Student: The target is bacterial guanylate kinase.

Target sequence: MSVEQPGQLIVITGPSGVGKGTLVSLLLQRHPQLSLSVSATTRKPRPGEIDGVAYYFLSQQDFETAILNHELLEWAEYAGNYYGTPKAQVIEQIDQGNYVVLEIELAGARAIANIFPQARRIFILPPSIEELEARIRARGTNSEESIASRLAIARQEIAASEEFDFTIVNDEVEVAIAKLENAIFS

Starting minibinder: MSVEIDEIYFRNGYLIIELIVFKDGKIIEPAKVAFPTDNPRDVDEYEEEADEAAEELYEEIKKEQ

Modelled complex:
């Protein structure tokens, strides 16, 4: 990657339980030229959440003002709260020749396809829905209702994976990371 | 209502614990608890911290309802 070329926007999406966070964290560790965009939300921070680490926590009024002023690259409502991507830092990084990673849900990834069609959109798949279920169950005590809800959402998201430029199956981490690197840098 | 641990990983000097809040069969909130760490261990060694974070979030949400 040449410093004199513009950077790229990389969108990574995948269902809850697939191991996306671990995979992205390993990617960022291996490639310092990648930066992670930190999402903004109107959800209140919970005990142990730190502003600027996983989210920027905004008031609803500030978030709505950002929408009106076109300060968000994409945004969506989820479970009564807004989530979105601050535009200025993303554009600045791309203009400097850096690659920016967005960890966002399906609605945001679809918005990016319209607004930023040159973005590389990558979907992280489980080996199967049955393996995803097994991973969810292994994490702890889940009600059958919560498992059904997570799997229903995952099925809808996986059905939309064909919209993405690349799909990466997260079975073995070392294999998945190599495929992810190829999707981003090749 | 329940709080479930989704994923545990290290990122940028933090241990990140991703939590999901369920109520009435719906996901109502994701939360990402962060602990500063400059000497990371195997994520499996942080199960107690993750359980404590989930319990604390559970109690916080319970108070709101």
């Amino acid at each position: 990657m040449s410093v004199e070329q513009p950077g790229q926007l990389i969108v990574i999406t995948g269902p809850s339980g697939v191991g996306k966070g671990t995979l992205v964290s390993l990617l960022l560790q291996r490639h310092p030229q990648l930066s992670l965009s930190v999402s903004a939300t109107t959800r209140k921070p919970r005990p142990g959440e730190i502003d600027g680490v996983a989210y920027y926590f905004l008031s609803q009024q500030d978030f709505e003002t950002a929408i009106l002023n076109h300060e968000l690259l994409e945004w969506a409502e989820y479970a009564g709260n807004y989530y979105g991507t601050p535009k200025a830092q993303v554009i600045e990084q791309i203009d400097q020749g850096n690659y920016v990673v967005l960890e966002i849900e399906l609605a945001g990834a679809r918005a990016i396809a319209n607004i930023f069609p040159q973005a590389r959109r990558i979907f992280i798949l489980p080996p199967s829905i049955e393996e995803l279920e097994a991973r969810i169950r292994a994490r702890g005590t889940n009600s059958e209702e919560s498992i059904a809800s997570r799997l229903a959402i995952a099925r809808q998201e996986i059905a939309a994976s064909e919209e993405f430029d690349f799909t990466i199956v997260n079975d073995e981490v070392e294999v998945a990371i190599a495929k992810l690197e190829n999707a981003i840098f090749s | 209502m329940s709080v479930e641990i989704d994923e545990i990983y290290f990122r940028n000097g933090y241990l990140i614990i991703e939590l999901i809040v369920f109520k009435d069969g719906k996901i109502i909130e994701p939360a990402k608890v962060a602990f500063p760490t400059d000497n990371p261990r195997d994520v499996d060694e942080y199960e107690e911290e993750a359980d404590e974070a989930a319990e604390e979030l559970y109690e916080e949400i319970k108070k709101e309802q």

All structures and binding effects here are computed, not measured.

Is I8L/Y9W/Y14K bad news for predicted binding?

Tutor: Yes, it ranks worse. Binder Leu8 only grazes the target, as Ile8 does. In the first strand, Trp9 trades target Thr22 for Ser25, and nearby binder Arg11 loses hydrogen bonds to Gly21 and Ser25. Lys14 keeps target Ile50 but loses Val53, a greasy pair that probably prefers tyrosine's ring. No single swap can be blamed.

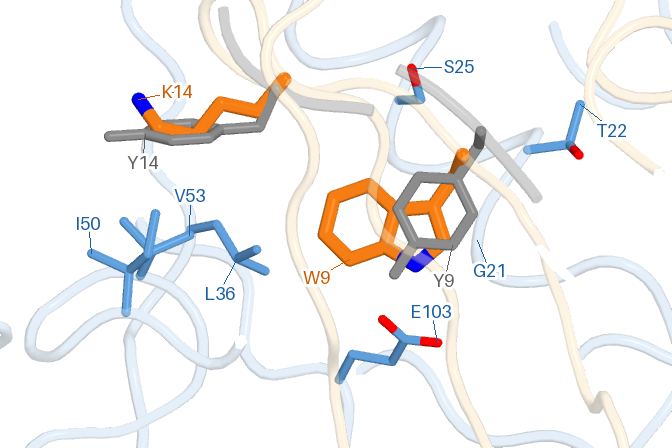
Y9W and Y14K near target Gly21, Thr22, Ser25, Ile50 and Val53, with old side chains gray, new ones orange and target residues blue. In every panel, a dashed line is a polar contact in that particular model; only those that persist from model to model count as bonds in the text.

Student: Does A31V give the target a stronger partner?

Tutor: Yes, a stronger one is predicted. In the third strand, Ala31 hardly reaches the target, whereas Val31 rests against its loop residues Arg46 and Glu49, plausibly filling a gap. Binder Glu47 also gains a salt bridge to target Arg139, though binder Glu29 fits less closely against Arg46. This becomes the parent sequence.

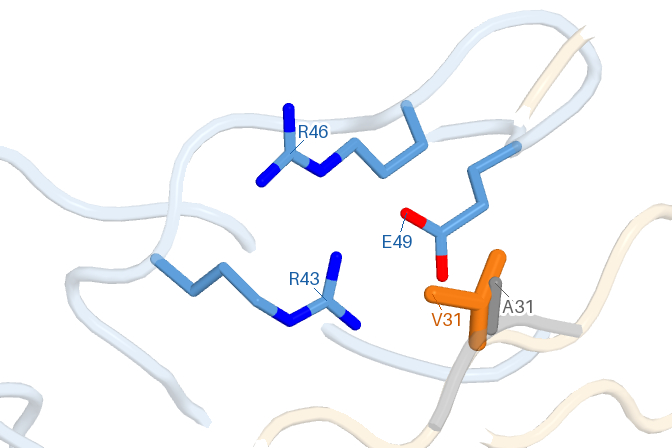
A31V beside target Arg43, Arg46 and Glu49.

Student: What happens to affinity with I27L/A34P/E60R?

Tutor: Predicted affinity falls. Binder Leu27 loses isoleucine's contacts with target Tyr78 and Ile153, while Arg60 keeps glutamate's contact with target Pro47. Binder Pro34 adds target Val53 but loses the backbone hydrogen bond to Gly48. Proline has no amide hydrogen to donate, making it a likely, though unproven, culprit.

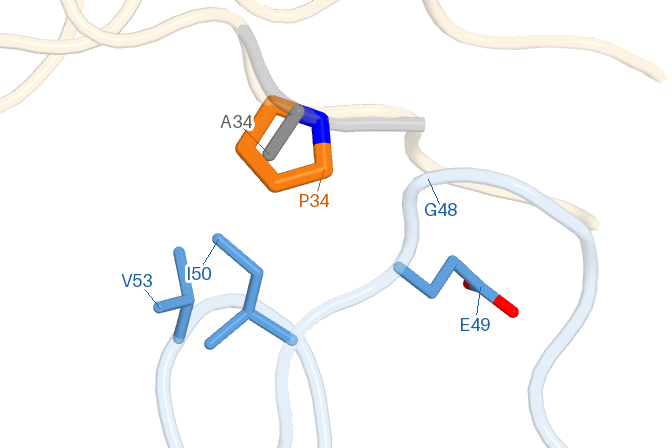
A34P beside target Gly48, Glu49, Ile50 and Val53.

Student: Does L57K hurt or help?

Tutor: It hurts modelled binding. Leu57, on the binder's helix, leans against target Arg46; lysine makes no lasting contact, perhaps repelled by the like charge. Binder Glu29 gives up its salt bridge to Arg46 for target Tyr78 and Asn81, and binder Pro30 loses its backbone hydrogen bond to Arg43.

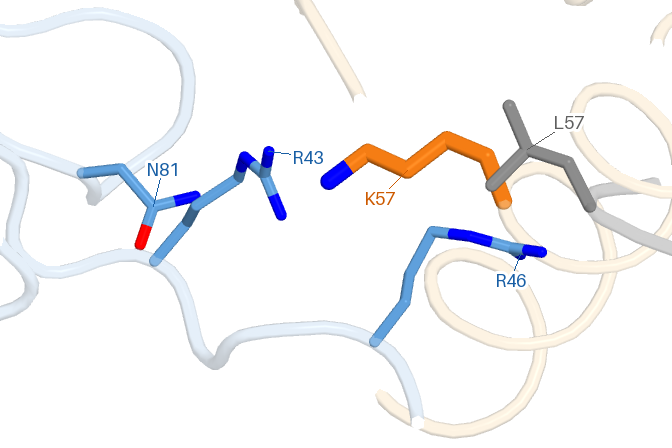
L57K with target Arg43, Arg46 and Asn81.

Student: Is I20L/I27L/E49D bad news?

Tutor: Neither good nor bad, by prediction. Binder Leu20 sits closer to target Arg150, while Leu27 loses target Ile153 but keeps the backbone hydrogen bond to Tyr78. Binder position 49 stays off the interface. The parent sequence stands.

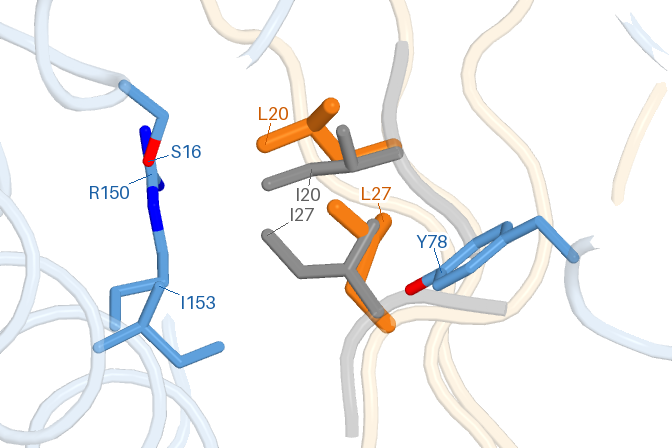
I20L and I27L with target Ser16, Tyr78, Arg150 and Ile153.

Student: Does I27L alone make a stronger partner?

Tutor: No, an equivalent one in the predictions. Leucine lies against target Tyr78, without isoleucine's backbone hydrogen bond or Ile153 contact. That tolerance suggests the earlier I27L/A34P/E60R setback involves the other swaps.

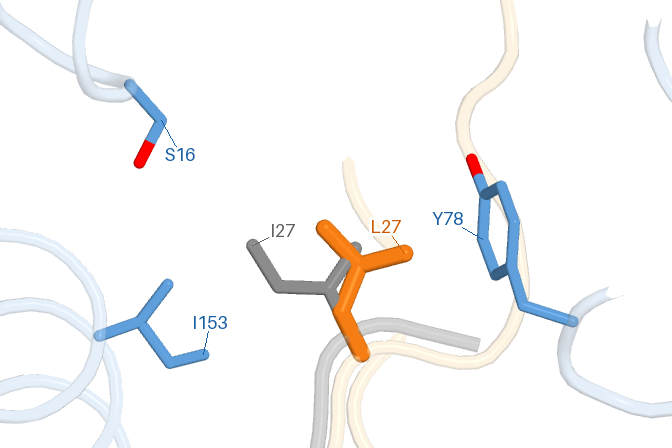
I27L near target Tyr78 and Ile153.

Student: How does affinity respond to V31Y?

Tutor: It is expected to fall. Tyrosine keeps valine's contacts and adds target Arg43, but binder Ile61 loses target Arg46 and binder Ile8 loses Arg139. The ring may crowd this spot; valine outranks both a smaller and a larger residue.

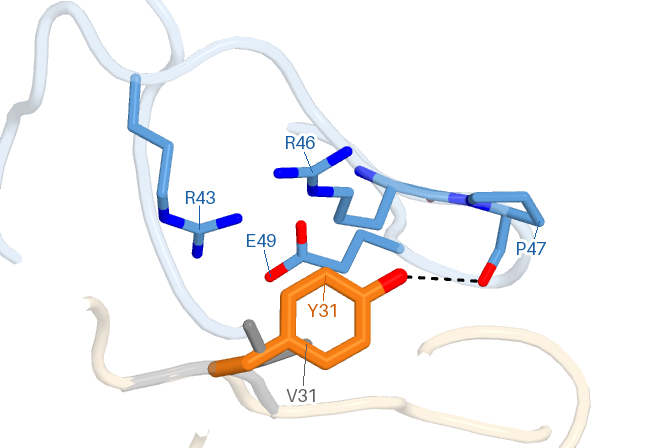
V31Y beside target Arg43, Arg46, Pro47 and Glu49.

Student: Does E4D hurt or help?

Tutor: Neither, as computed. In the binder's first strand, the shorter acid loses a hydrogen bond to target Asn142 but keeps the one to Ser146 and the salt bridge to Arg150. Charge may matter more than reach.

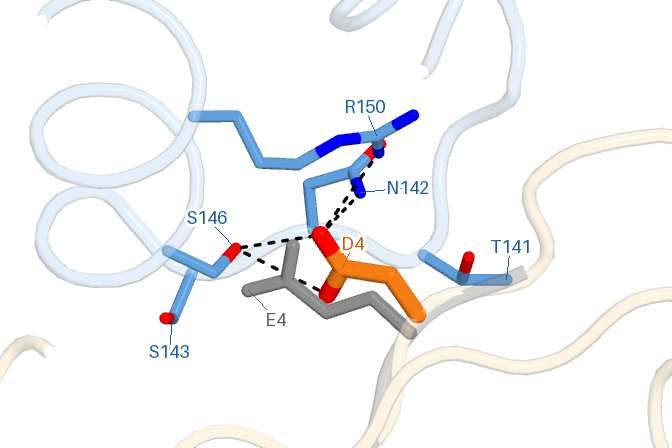
E4D near target Asn142, Ser146 and Arg150.

Student: Is S2N bad news?

Tutor: No, predicted binding is about the same. Ser2, at the binder's tip, has no lasting contact, and asparagine merely brushes the target loop from Thr141 to Ser143.

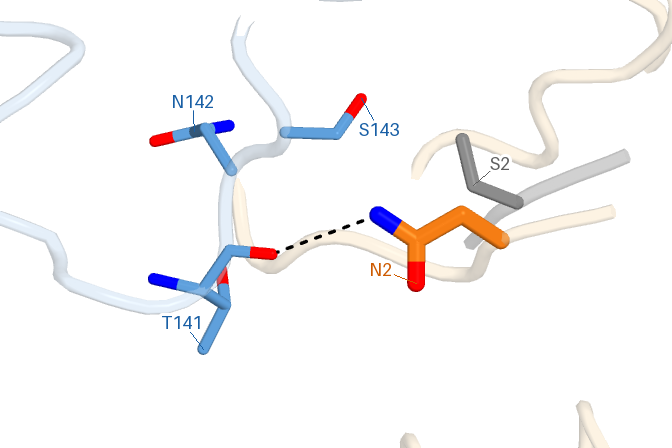
S2N near target Thr141, Asn142 and Ser143.

Student: Does D6H/P30Y/A34Y give a stronger partner?

Tutor: No, a far weaker one is predicted. Binder His6 keeps target Ser16 and Gly17 but loses aspartate's salt bridge to Arg150. Tyr30 trades target Tyr83 for Glu105. Tyr34 spreads onto target Val53 and Ala54, which binder Tyr14 and Lys32 respectively lose. Lost charge pairing and crowding could both contribute.

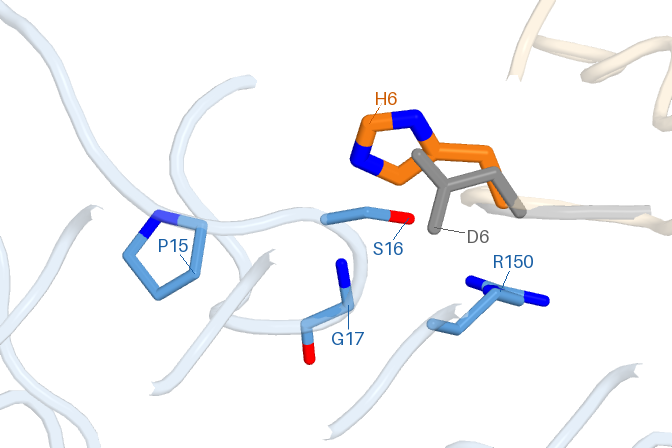
D6H beside target Pro15, Ser16, Gly17 and Arg150.

Student: What does S2N/I28T/P30H do to affinity?

Tutor: Predicted affinity rises. Binder Thr28 settles against target Ala79, which isoleucine only skims. His30 moves from target Tyr83 to Tyr78, keeps the backbone hydrogen bond to Arg43 and adds one to Tyr55, perhaps because its backbone can donate where proline's cannot. Asn2 remains marginal and is neutral alone, so the third-strand pair probably matters most. All three swaps join the parent sequence.

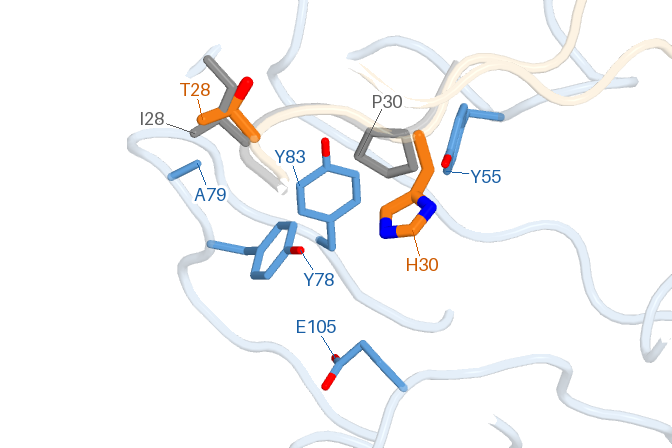
I28T and P30H with target Tyr55, Tyr78, Ala79 and Tyr83.

Student: Does R11A/I16Y/I27R hurt or help?

Tutor: It hurts, in the predictions. Binder Arg11 hydrogen-bonds to target Gly21 and Ser25, lies along Leu28 and Leu36, and pairs with Glu103; alanine forfeits nearly all of this. Binder Tyr16 gains target Val53, and Arg27 trades the Tyr78 bond for salt bridges to Glu105 and Glu157. Binder Glu7 also loses its hydrogen bonds to target Thr22. Removing Arg11 is a plausible cause, though not isolated.

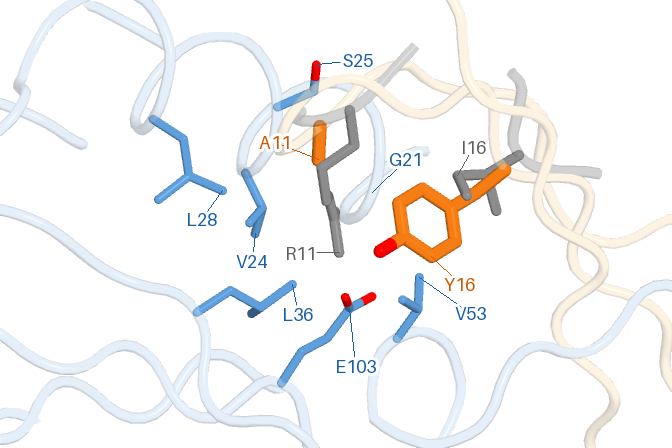
R11A and I16Y with target Gly21, Ser25, Leu28, Leu36, Val53 and Glu103.

Student: Is E4Q/Y9I/E18Q bad news?

Tutor: Yes, modelled binding weakens. Binder Gln4 can hydrogen-bond to target Arg150 but cannot form a salt bridge, and binder Asp6 loses its own bridge to that arginine. Ile9 trades target Thr22 for Leu36, and Gln18 just grazes target Glu103. Leaving Arg150 without these acids may be the main cost.

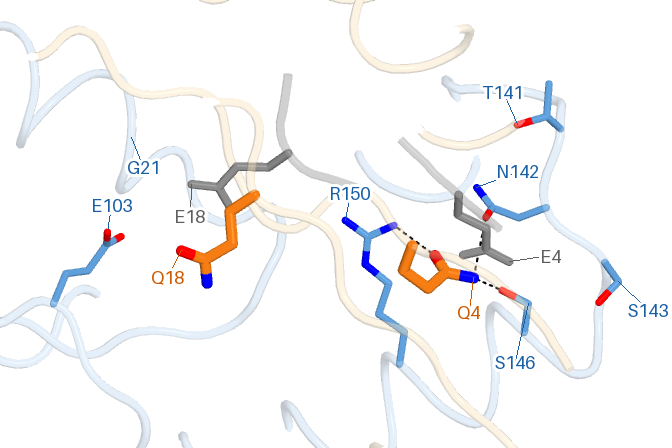
E4Q and E18Q with target Glu103, Asn142, Ser146 and Arg150.

Student: Does I16V make a stronger partner?

Tutor: No, a comparable one is expected. Ile16, in the binder's second strand, scarcely meets target Val53, so trimming it removes little. Binder Ala34 also loses target Ile50, without evident cost.

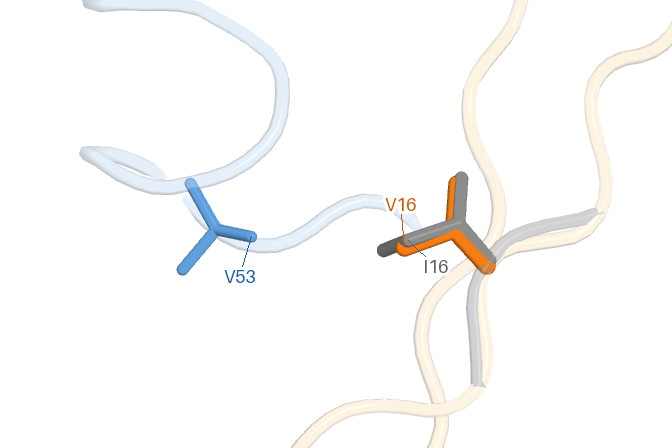
I16V near target Val53.

Student: What happens to affinity with A54R?

Tutor: Computed affinity holds steady. Unlike alanine, arginine reaches from the binder's helix to target Thr141, which binder Asn2, Glu4 and Ile5 now also contact, while binder Asp6 slips from target Ser16. The contacts don't explain why nothing is gained, and the swap is dropped.

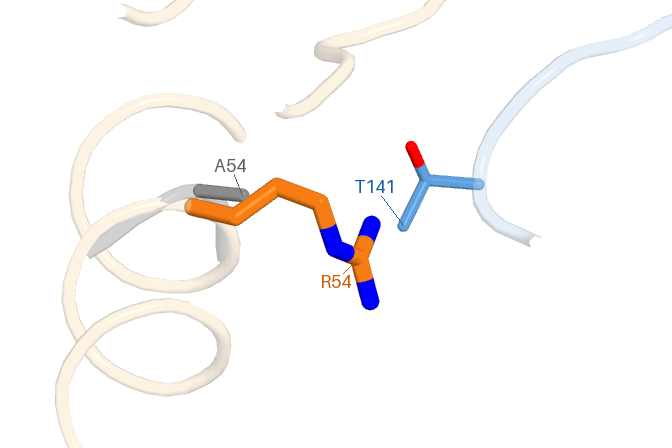
A54R beside target Thr141.

Student: Does E4D hurt or help the current parent sequence?

Tutor: Neither, again, by prediction. This time aspartate keeps glutamate's links to target Asn142, Ser146 and Arg150, so either acid seems to serve.

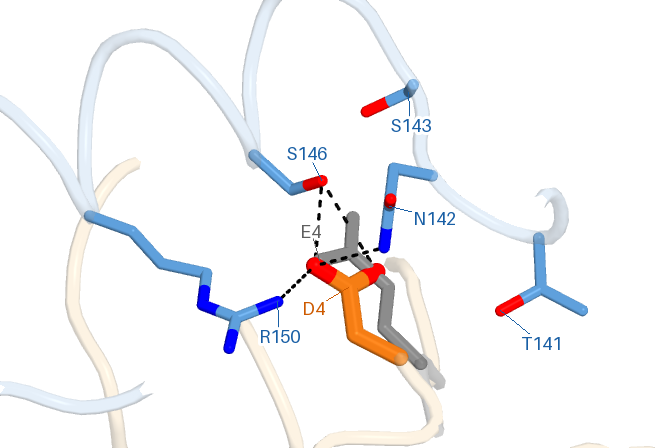
E4D with target Asn142, Ser146 and Arg150.

Student: Is I20L alone bad news?

Tutor: No, the prediction is about level. Both side chains rest against target Arg150 from the second strand, and a new backbone hydrogen bond from binder Gly25 to target Ser149 brings no clear benefit.

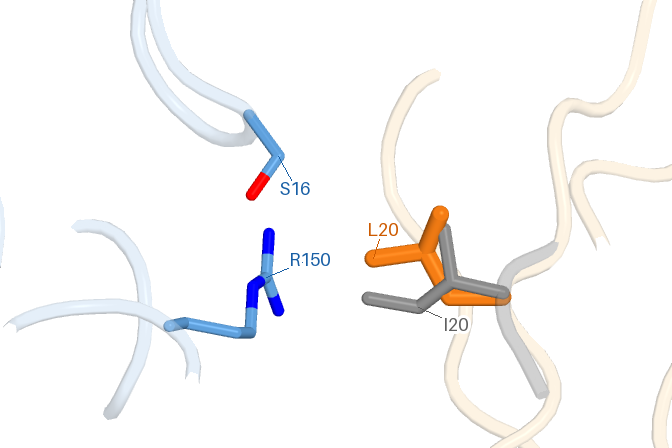
I20L beside target Ser16 and Arg150.

Student: Which design is best overall?

Tutor: The one carrying S2N/I28T/P30H/A31V, which outranks the start and has a confidently predicted interface.

Final sequence: MNVEIDEIYFRNGYLIIELIVFKDGKITEHVKVAFPTDNPRDVDEYEEEADEAAEELYEEIKKEQ

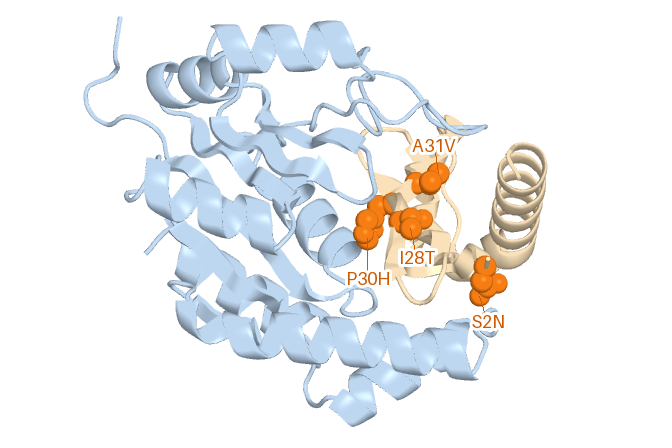
The final complex, with the target pale blue, the binder pale orange and side chains that differ from the start as orange spheres.

Student: So what does this target want from a binder?

Tutor: Along the binder's first strand, the predictions favor acids at positions 4 and 6 facing target Arg150, Glu7 and Tyr9 against target Gly21 and Thr22, and a long, positive Arg11 reaching target Glu103. In the second strand, Tyr14 covers target Ile50 and Val53, and nonpolar residues at 20 and 22 flank Arg150.

In the third strand, they favor isoleucine or leucine at 27, Thr28 together with His30, a compact valine at 31, and a backbone at 34 free to hydrogen-bond with target Gly48. Binder Glu29 pairs with target Arg43 and Arg46, while the helix surrounds Arg46 with nonpolar Leu57 and Ile61 and acidic Glu64.

They disfavor lysine at 57 and tyrosine at 31. Less certainly, since these swaps come in groups, they argue against neutralizing the acids at 4 and 6, shortening Arg11, replacing Tyr9 or Tyr14, and putting proline or a bulky ring at 34.